# Substitutions in a nanobody against a bacterial peptidyl-prolyl isomerase

The target is a bacterial peptidyl-prolyl cis-trans isomerase.

Target sequence: MSTDNVDELQVIDHTQGEGDEAVSGKSIVVHYSGWLYDEVGTDNKGSKFDSSLDRNDPFSFVLGAGMVIKGWDQGFAGMKVGGKRTLIIPADMGYGAAGAGGVIPPNATLVFEVELLEVRG

Starting nanobody (the binder), numbered sequentially rather than by an antibody scheme: QVQLQESGGGLVQAGGSLRLSCAASGRTDKILVLGWFRQAPGTEREFVAAININLDITYYADSVKGRFTISIDKAKNTVYLQMNSLKPEDTAVYYCAAVLHMVPPDGYEYWGQGTQVTVSS

Structure prediction before any mutation:
């Protein structure tokens, strides 16, 4: 049962932001941490695979432009600056059956904790 | 921009060992993962091993577990692949590859030119 209950993007808001809103077409700056999904892990977190916080290196991208996995392009929409979310992303909105070069296995469900820092344009 | 240079390939008899090196240069402060892939003629390129530099987490394909060891010298930005108990099936061109962020759909962004490993029976 480790990953098979997640068949659609789940968006869990922890903090509502009060600043500018992330809308498709805008460049946004975020912090994130990512784990493989583990049904029995604390907060459904298995192995961590990346964190912009660990590197102190905020990440920027154009929302809705396909520069990131599909779960991100949909999952950040509507966040406001200062907001924090958990995104639980099924494989077909992540890296699919191919995975990502041994780091993300095939058909992996992902958990991200994300924070919206800035909307640029 | 990241440049990757492999070395250490060659001809070895089955049961023997080789150590591959991959030196990274350029914007190496942004590298998250360094990894090894291989491609034999008429096949798709396949994952071999990778290391997440910031988390010190290693990943291996099932076909090489127990025989291959990936390691890194962070001061030199050089990753090594120690290949023991080599088999004719390990014959391939071995490529070094780098990931800067585990968010883009493709994963690995930068690739070396490859180094030939040939294992004779």
């Amino acid at each position: 049962m480790s990953t098979d209950n997640v068949d659609e993007l789940q968006v869990i808001d922890h903090t509502q932001g009060e600043g500018d809103e992330a809308v498709s077409g805008k460049s946004i700056v975020v912090h994130y941490s990512g784990w493989l999904y583990d049904e029995v892990g604390t907060d459904n977190k298995g192995s961590k695979f990346d964190s912009s916080l660990d590197r102190n290196d905020p990440f920027s991208f154009v929302l809705g432009a396909g520069m990131v996995i599909k779960g991100w392009d949909q999952g950040f929409a509507g966040m406001k600056v200062g907001g924090k979310r958990t995104l639980i992303i099924p494989a077909d909105m992540g890296y699919g059956a191919a995975g990502a070069g041994g780091v993300i296995p095939p058909n992996a469900t992902l958990v991200f904790e994300v924070e919206l820092l800035e909307v640029r344009g | 921009q990241v440049q990757l240079q492999e070395s250490g390939g060659g001809l070895v008899q089955a049961g023997g060992s080789l150590r591959l090196s991959c030196a990274a240069s350029g914007r190496t402060d942004k590298i998250l993962v360094l990894g090894w892939f291989r491609q034999a003629p008429g096949t798709e390129r396949e994952f071999v091993a990778a290391i997440n530099i910031n988390l010190d987490i290693t990943y291996y394909a099932d076909s090489v577990k127990g025989r291959f060891t990936i390691s890194i010298d962070k001061a030199k930005n050089t990753v090594y692949l120690q290949m023991n108990s080599l088999k004719p099936e390990d014959t391939a061109v071995y490529y070094c590859a780098a990931v800067l962020h585990m968010v883009p759909p493709d994963g690995y962004e930068y690739w070396g030119q490859g180094t030939q490993v040939t294992v004779s029976s």

All structures and binding effects described here come from computation, not from measurement.

## 1. M102F

Binder M102, in CDR3, lies against target F49, D50, V103 and I104, with backbone hydrogen bonds to D50 and Y95. The mutant is predicted to bind more tightly and becomes the parent.

Phenylalanine keeps these contacts and also reaches target A100, although binder V33 loses touch with target V103. The ring probably fills this largely hydrophobic patch a little more fully in this setting.

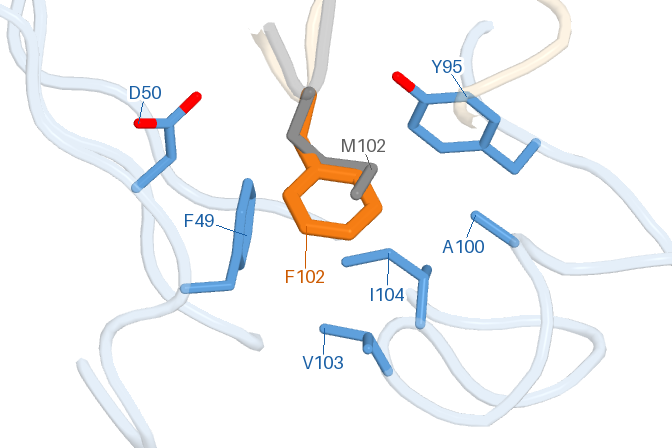
M102F beside target F49, D50, Y95, A100, V103 and I104, with the old side chain gray, the new one orange and target residues blue. Each close-up shows one of several predicted models, with close polar atoms joined by dashes; only those that persist from model to model count as bonds in the text.

## 2. P104R

Binder P104, also in CDR3, hydrogen-bonds through its backbone to target Y95. Replacing it is predicted to strengthen binding, and R104 is carried forward.

Arginine retains that bond and adds no steady contact of its own. Over in CDR1, binder K30 and L32 now engage target R55. Removing proline's constraint may let the loops settle differently, but the local contacts do not explain the gain.

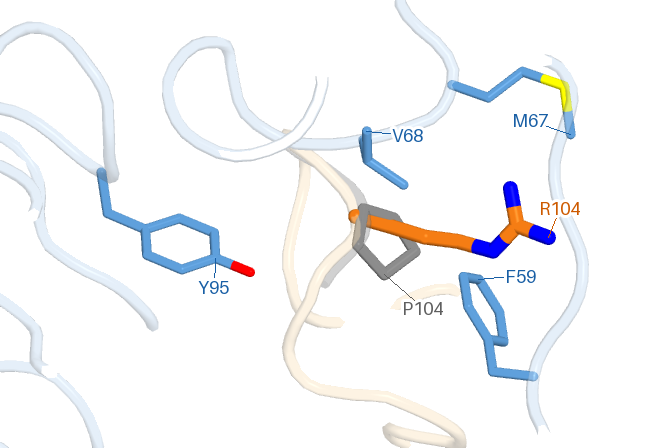
P104R with target F59, M67, V68 and Y95.

## 3. N52K

In CDR2, binder N52 donates a hydrogen bond to the backbone of target F49. The lysine mutant is expected to bind about as well as the parent, which is kept.

K52 bonds to the backbone of both target K48 and F49, but binder N54 and L55 lose their packing against target R55 and F49, respectively. The gains and losses plausibly cancel.

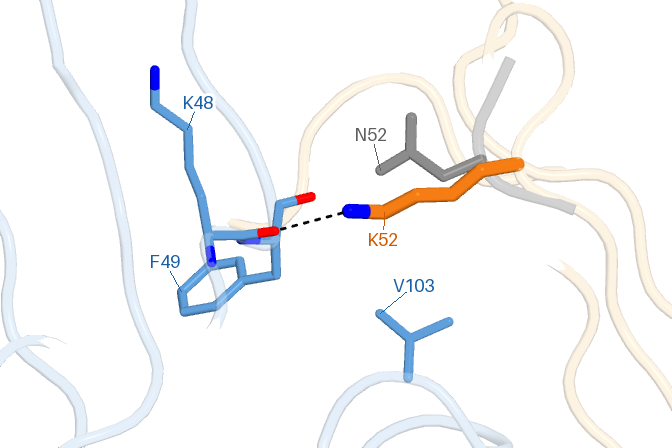
N52K near target K48, F49 and V103.

## 4. L32N + F102M + R104P

Binder L32, in CDR1, rests on target D50 and R55. The other substitutions restore the starting residues at F102, in the hydrophobic patch, and R104, bonded to target Y95. By the model, this mutant is far less likely to bind, so the parent stands.

N32 hydrogen-bonds to target D50 but gives up leucine's packing, and M102 falls short of target A100. Undoing both earlier gains probably contributes, although the effect of N32 cannot be separated out.

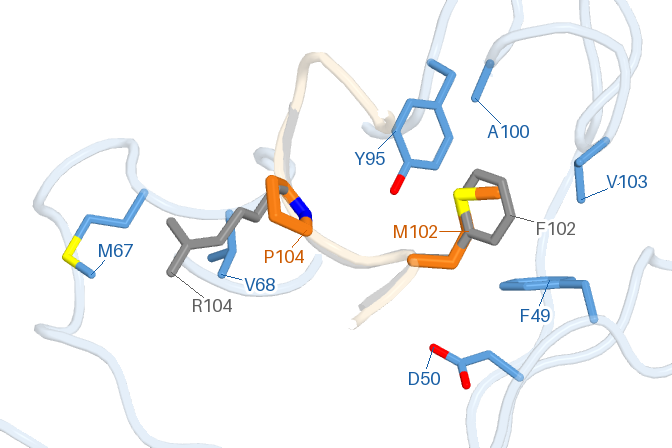
F102M + R104P among target F49, D50, M67, V68, Y95, A100 and V103.

## 5. L32N + G107P + E109Q

Binder L32, against target D50 and R55, is now changed along with two CDR3 residues: G107, which only grazes target Y95, and E109, which has no steady partner. The mutant is predicted to bind much more tightly. It becomes the parent, with all three substitutions.

N32 packs against target D50 and hydrogen-bonds to it and to the F49 backbone. P107 lies on target Y95 and A100, while Q109 still makes no lasting contact. Binder H101 also gains hydrogen bonds to target Y32 and R55 and packing against D57. Proline may stiffen CDR3 while adding nonpolar surface, and an amide suits the acidic D50, but no single substitution can be credited from this mutant.

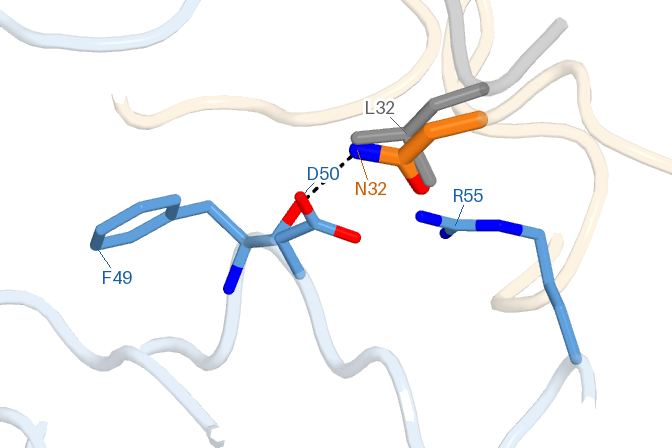
L32N beside target F49, D50 and R55.

## 6. N32S

Binder N32 bonds to target D50 and the F49 backbone, and also packs against D50. Serine leaves predicted binding essentially unchanged, and the parent keeps N32.

S32 holds only the hydrogen bond to target D50, while binder N54 picks up contact with target D54. A small hydrogen-bond donor appears sufficient here.

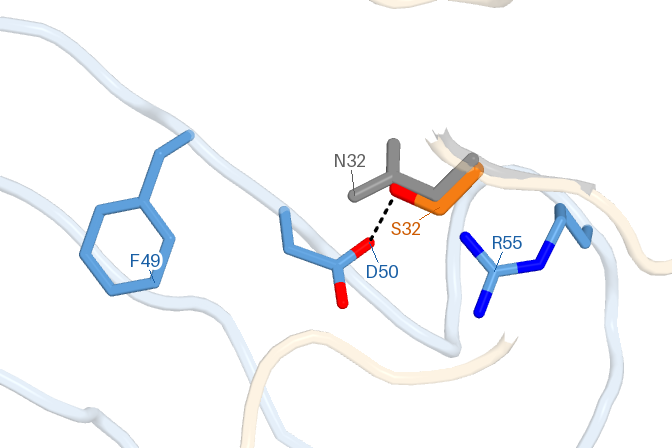
N32S with target F49, D50 and R55.

## 7. P107L

Binder P107 sits against target Y95 and A100. The leucine mutant is expected to be a much weaker binder and is set aside.

L107 still touches target A100 but not Y95. Binder F102 also loses its packing on Y95, and binder N32 and H101 lose theirs on target D50 and D57. Because leucine is hydrophobic too, proline's value probably lies in its compact ring and the backbone shape it imposes.

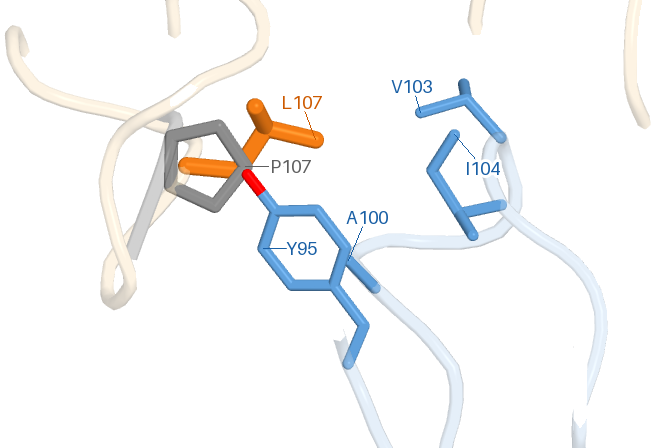
P107L near target Y95, A100, V103 and I104.

## 8. F102V

In the present parent, binder F102 contacts target F49, D50, Y95, A100, V103 and I104, and its backbone bonds to D50. Valine is predicted to weaken binding, so F102 stays.

V102 preserves most of these contacts but misses target A100, and packing is lost at binder N32, F37 and H101. A short, branched side chain probably fills the space less well, even though it is nonpolar.

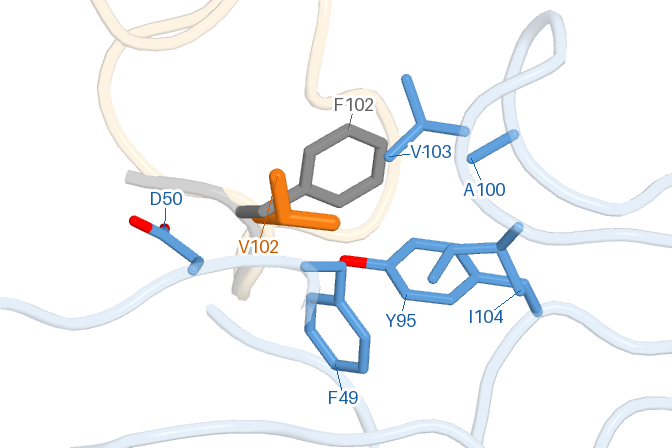
F102V among target F49, D50, Y95, A100, V103 and I104.

## 9. F102M + R104P + Q109L

Binder F102 occupies the hydrophobic patch, R104 now leans on target F59 as well as bonding to Y95, and Q109 has no steady partner. This combination is predicted to bind more weakly and is not retained.

M102 lacks the packing on target Y95 and A100, P104 lacks that on F59, and L109 gains no partner. Binder V103 also loses target F112 while gaining V68. CDR3 may sit less well, but this mutant alone cannot show which substitution is responsible.

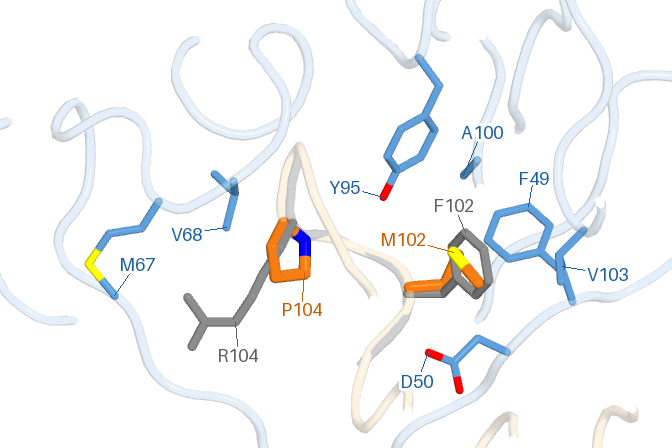
F102M + R104P with target F49, D50, M67, V68, Y95, A100 and V103.

## 10. D29I

Binder D29, in CDR1, makes only glancing contact with target R55. The model finds the mutant about as likely to bind as the parent, which remains in place.

I29 is just as peripheral. Exchanging a charge for a hydrocarbon probably matters little because neither side chain really engages the target.

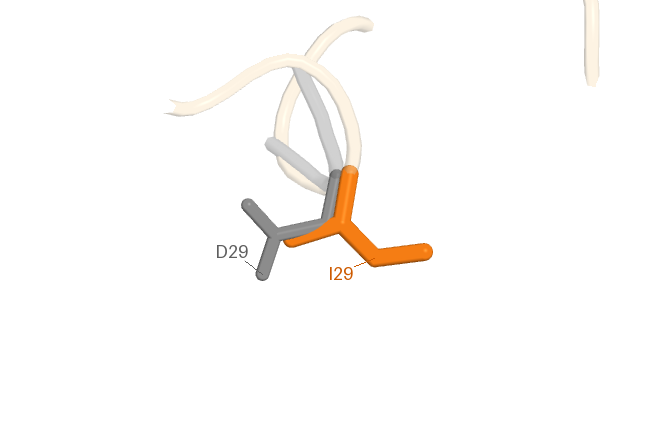
D29I, with no target residue near enough to be drawn.

## 11. F102D

This substitution puts a carboxylate where the binder's ring meets target F49, Y95, V103 and their neighbors. It is predicted to weaken binding greatly, and the parent is unchanged.

D102 leaves the patch and touches only target F59. The interface rearranges: binder H101 now bonds to target D50, N32 no longer does, and K30 loses contacts with target R55 and D57. Burying a negative charge among hydrophobic residues, next to the acidic D50, is probably too costly.

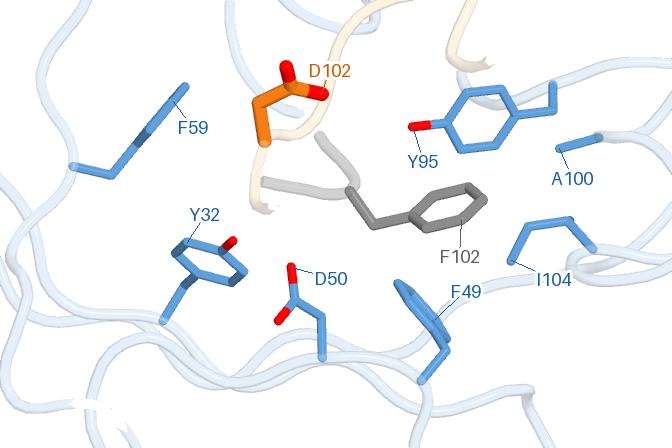
F102D with target Y32, F49, D50, F59, Y95, A100 and I104.

## 12. F102N

Asparagine, similar to aspartate in size but uncharged, replaces binder F102 in the same hydrophobic patch. The mutant is far less likely to bind, by the model, and is dropped.

No reliable bound arrangement emerges, so its contacts cannot be described. The outcome suggests that charge is not the whole difficulty, and that a small polar side chain is itself a poor match for this surface.

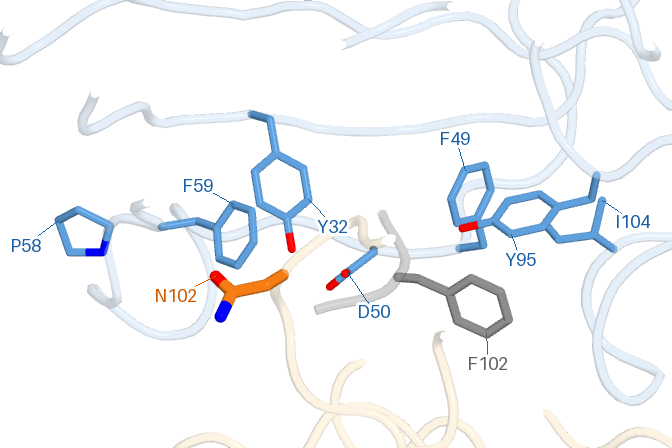
F102N laid onto the parent's pose, with target Y32, F49, D50, P58, F59, Y95 and I104.

## 13. F102M

Binder F102, which spans the patch from target F49 to A100, returns to methionine with no accompanying substitution. Predicted binding is about level with the parent's, and F102 is kept.

M102 does not pack on target Y95 or A100, but it holds F49, D50, V103 and I104. Meanwhile binder V33 regains target V103, and binder V103 regains a backbone bond to target Y95. A large nonpolar side chain seems to be the main need, with the ring's advantage in mutant 1 depending on context. The loss in mutant 9 therefore points toward R104P, Q109L or the combination.

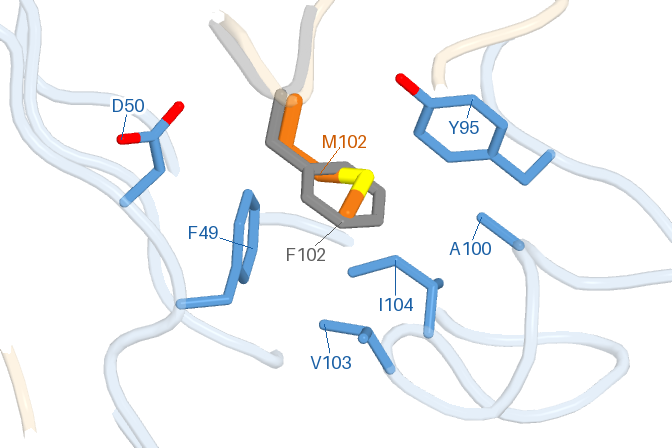
F102M beside target F49, D50, Y95, A100, V103 and I104.

## 14. N54Q + L55I + L100V

In CDR2, binder N54 rests on target R55, and binder L55 on target K48 and F49. Binder L100, in CDR3, bonds through its backbone to target R55. Together the substitutions make no appreciable difference to predicted binding, and none is adopted.

Q54 and V100 preserve the old contacts, while I55 merely brushes target K48. These conservative changes are probably tolerated because the backbone bond does not require leucine and the packing at binder position 55 contributes little.

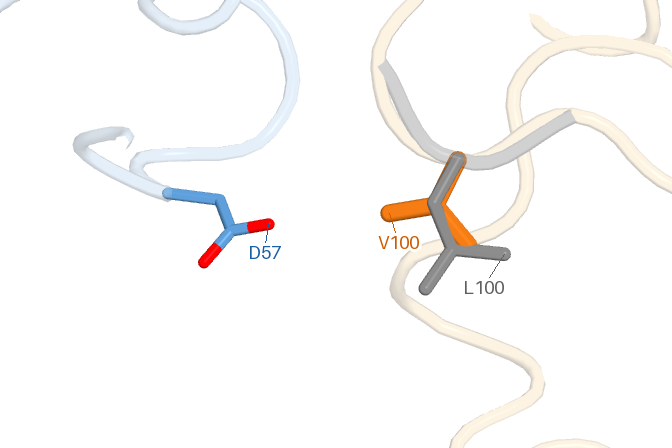
L100V near target D57.

## 15. F102H

Histidine places a smaller, polar ring where binder F102 contacts target F49, D50, Y95, A100, V103 and I104. The mutant is expected to be a weaker binder, so the parent stays.

H102 makes much the same contacts as methionine, but binder K30 loses its backbone bond to target R55, and binder N32 and H101 lose packing. Since methionine is tolerated, the likely problem is the cost of burying polar ring nitrogens. Aromaticity alone does not seem to be enough.

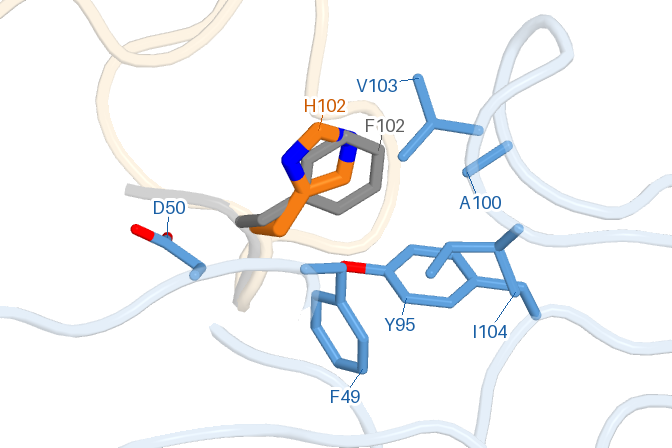
F102H among target F49, D50, Y95, A100, V103 and I104.

## 16. K30D + Y59L + H101V

Binder K30 forms a salt bridge with target D57 and a backbone bond to R55, and binder Y59 covers target G102 and V103. Binder H101 hydrogen-bonds to target Y32, R55 and D57 and packs on Y32, D57 and F59. The mutant is predicted to bind much more weakly and is not carried forward.

D30 brings a like charge close to target D57, L59 touches only target V103, and V101 keeps only target F59. The backbone bond from binder L100 to target R55 disappears too. Repulsion, lost hydrogen bonds and reduced packing could all contribute, in unknown shares.

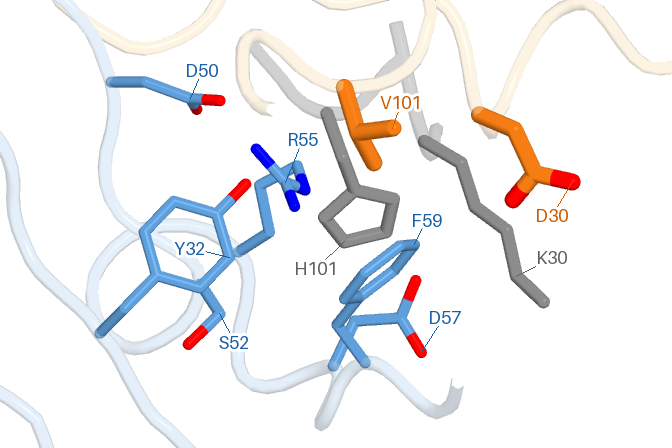
K30D + H101V with target Y32, D50, S52, R55, D57 and F59.

## The best design and what the target favors

The best design is mutant 5, which differs from the start by L32N + M102F + P104R + G107P + E109Q. It is predicted to bind much more tightly than the starting nanobody, and its interface is modelled with confidence.

Final sequence: QVQLQESGGGLVQAGGSLRLSCAASGRTDKINVLGWFRQAPGTEREFVAAININLDITYYADSVKGRFTISIDKAKNTVYLQMNSLKPEDTAVYYCAAVLHFVRPDPYQYWGQGTQVTVSS

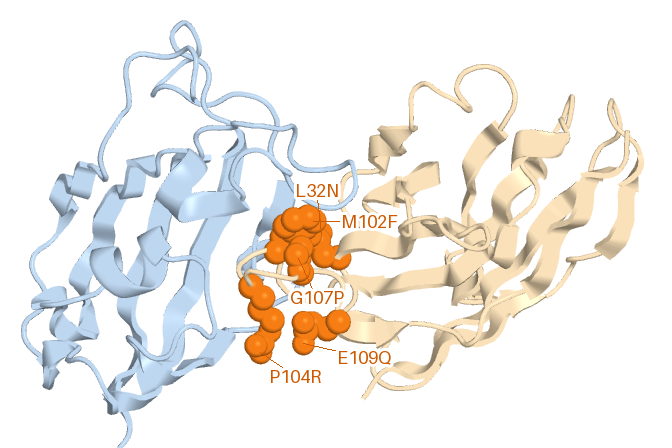
The final complex, with the target pale blue, the binder pale orange and the side chains that differ from the start as orange spheres.

The predictions favor an interface built around CDR3. Binder position 102 needs a large hydrophobic side chain, phenylalanine or methionine, against target F49, V103 and I104. Position 107 favors proline against target Y95 and A100, and position 104 favors arginine over proline, for less evident reasons. Binder V103 lies among target Y32, F59, W72 and F112 and pairs its backbone with I69, while binder F37, F47 and Y108 cover target G101. These four binder residues are never varied, so their importance is inferred from structure alone.

At the polar edge, the predictions favor a small hydrogen-bond donor at binder position 32, facing target D50. They also support keeping the positive K30 opposite target D57, the hydrogen-bonding H101 beside target Y32, R55 and D57, and the aromatic Y59 over target G102 and V103, although these are tested only together. Binder positions 29, 52, 54, 55 and 100 tolerate the substitutions tried, without predicted gain.

The changes to avoid, by the model, are a short, polar or charged residue at binder position 102, leucine in place of P107, and probably an acidic side chain facing target D57.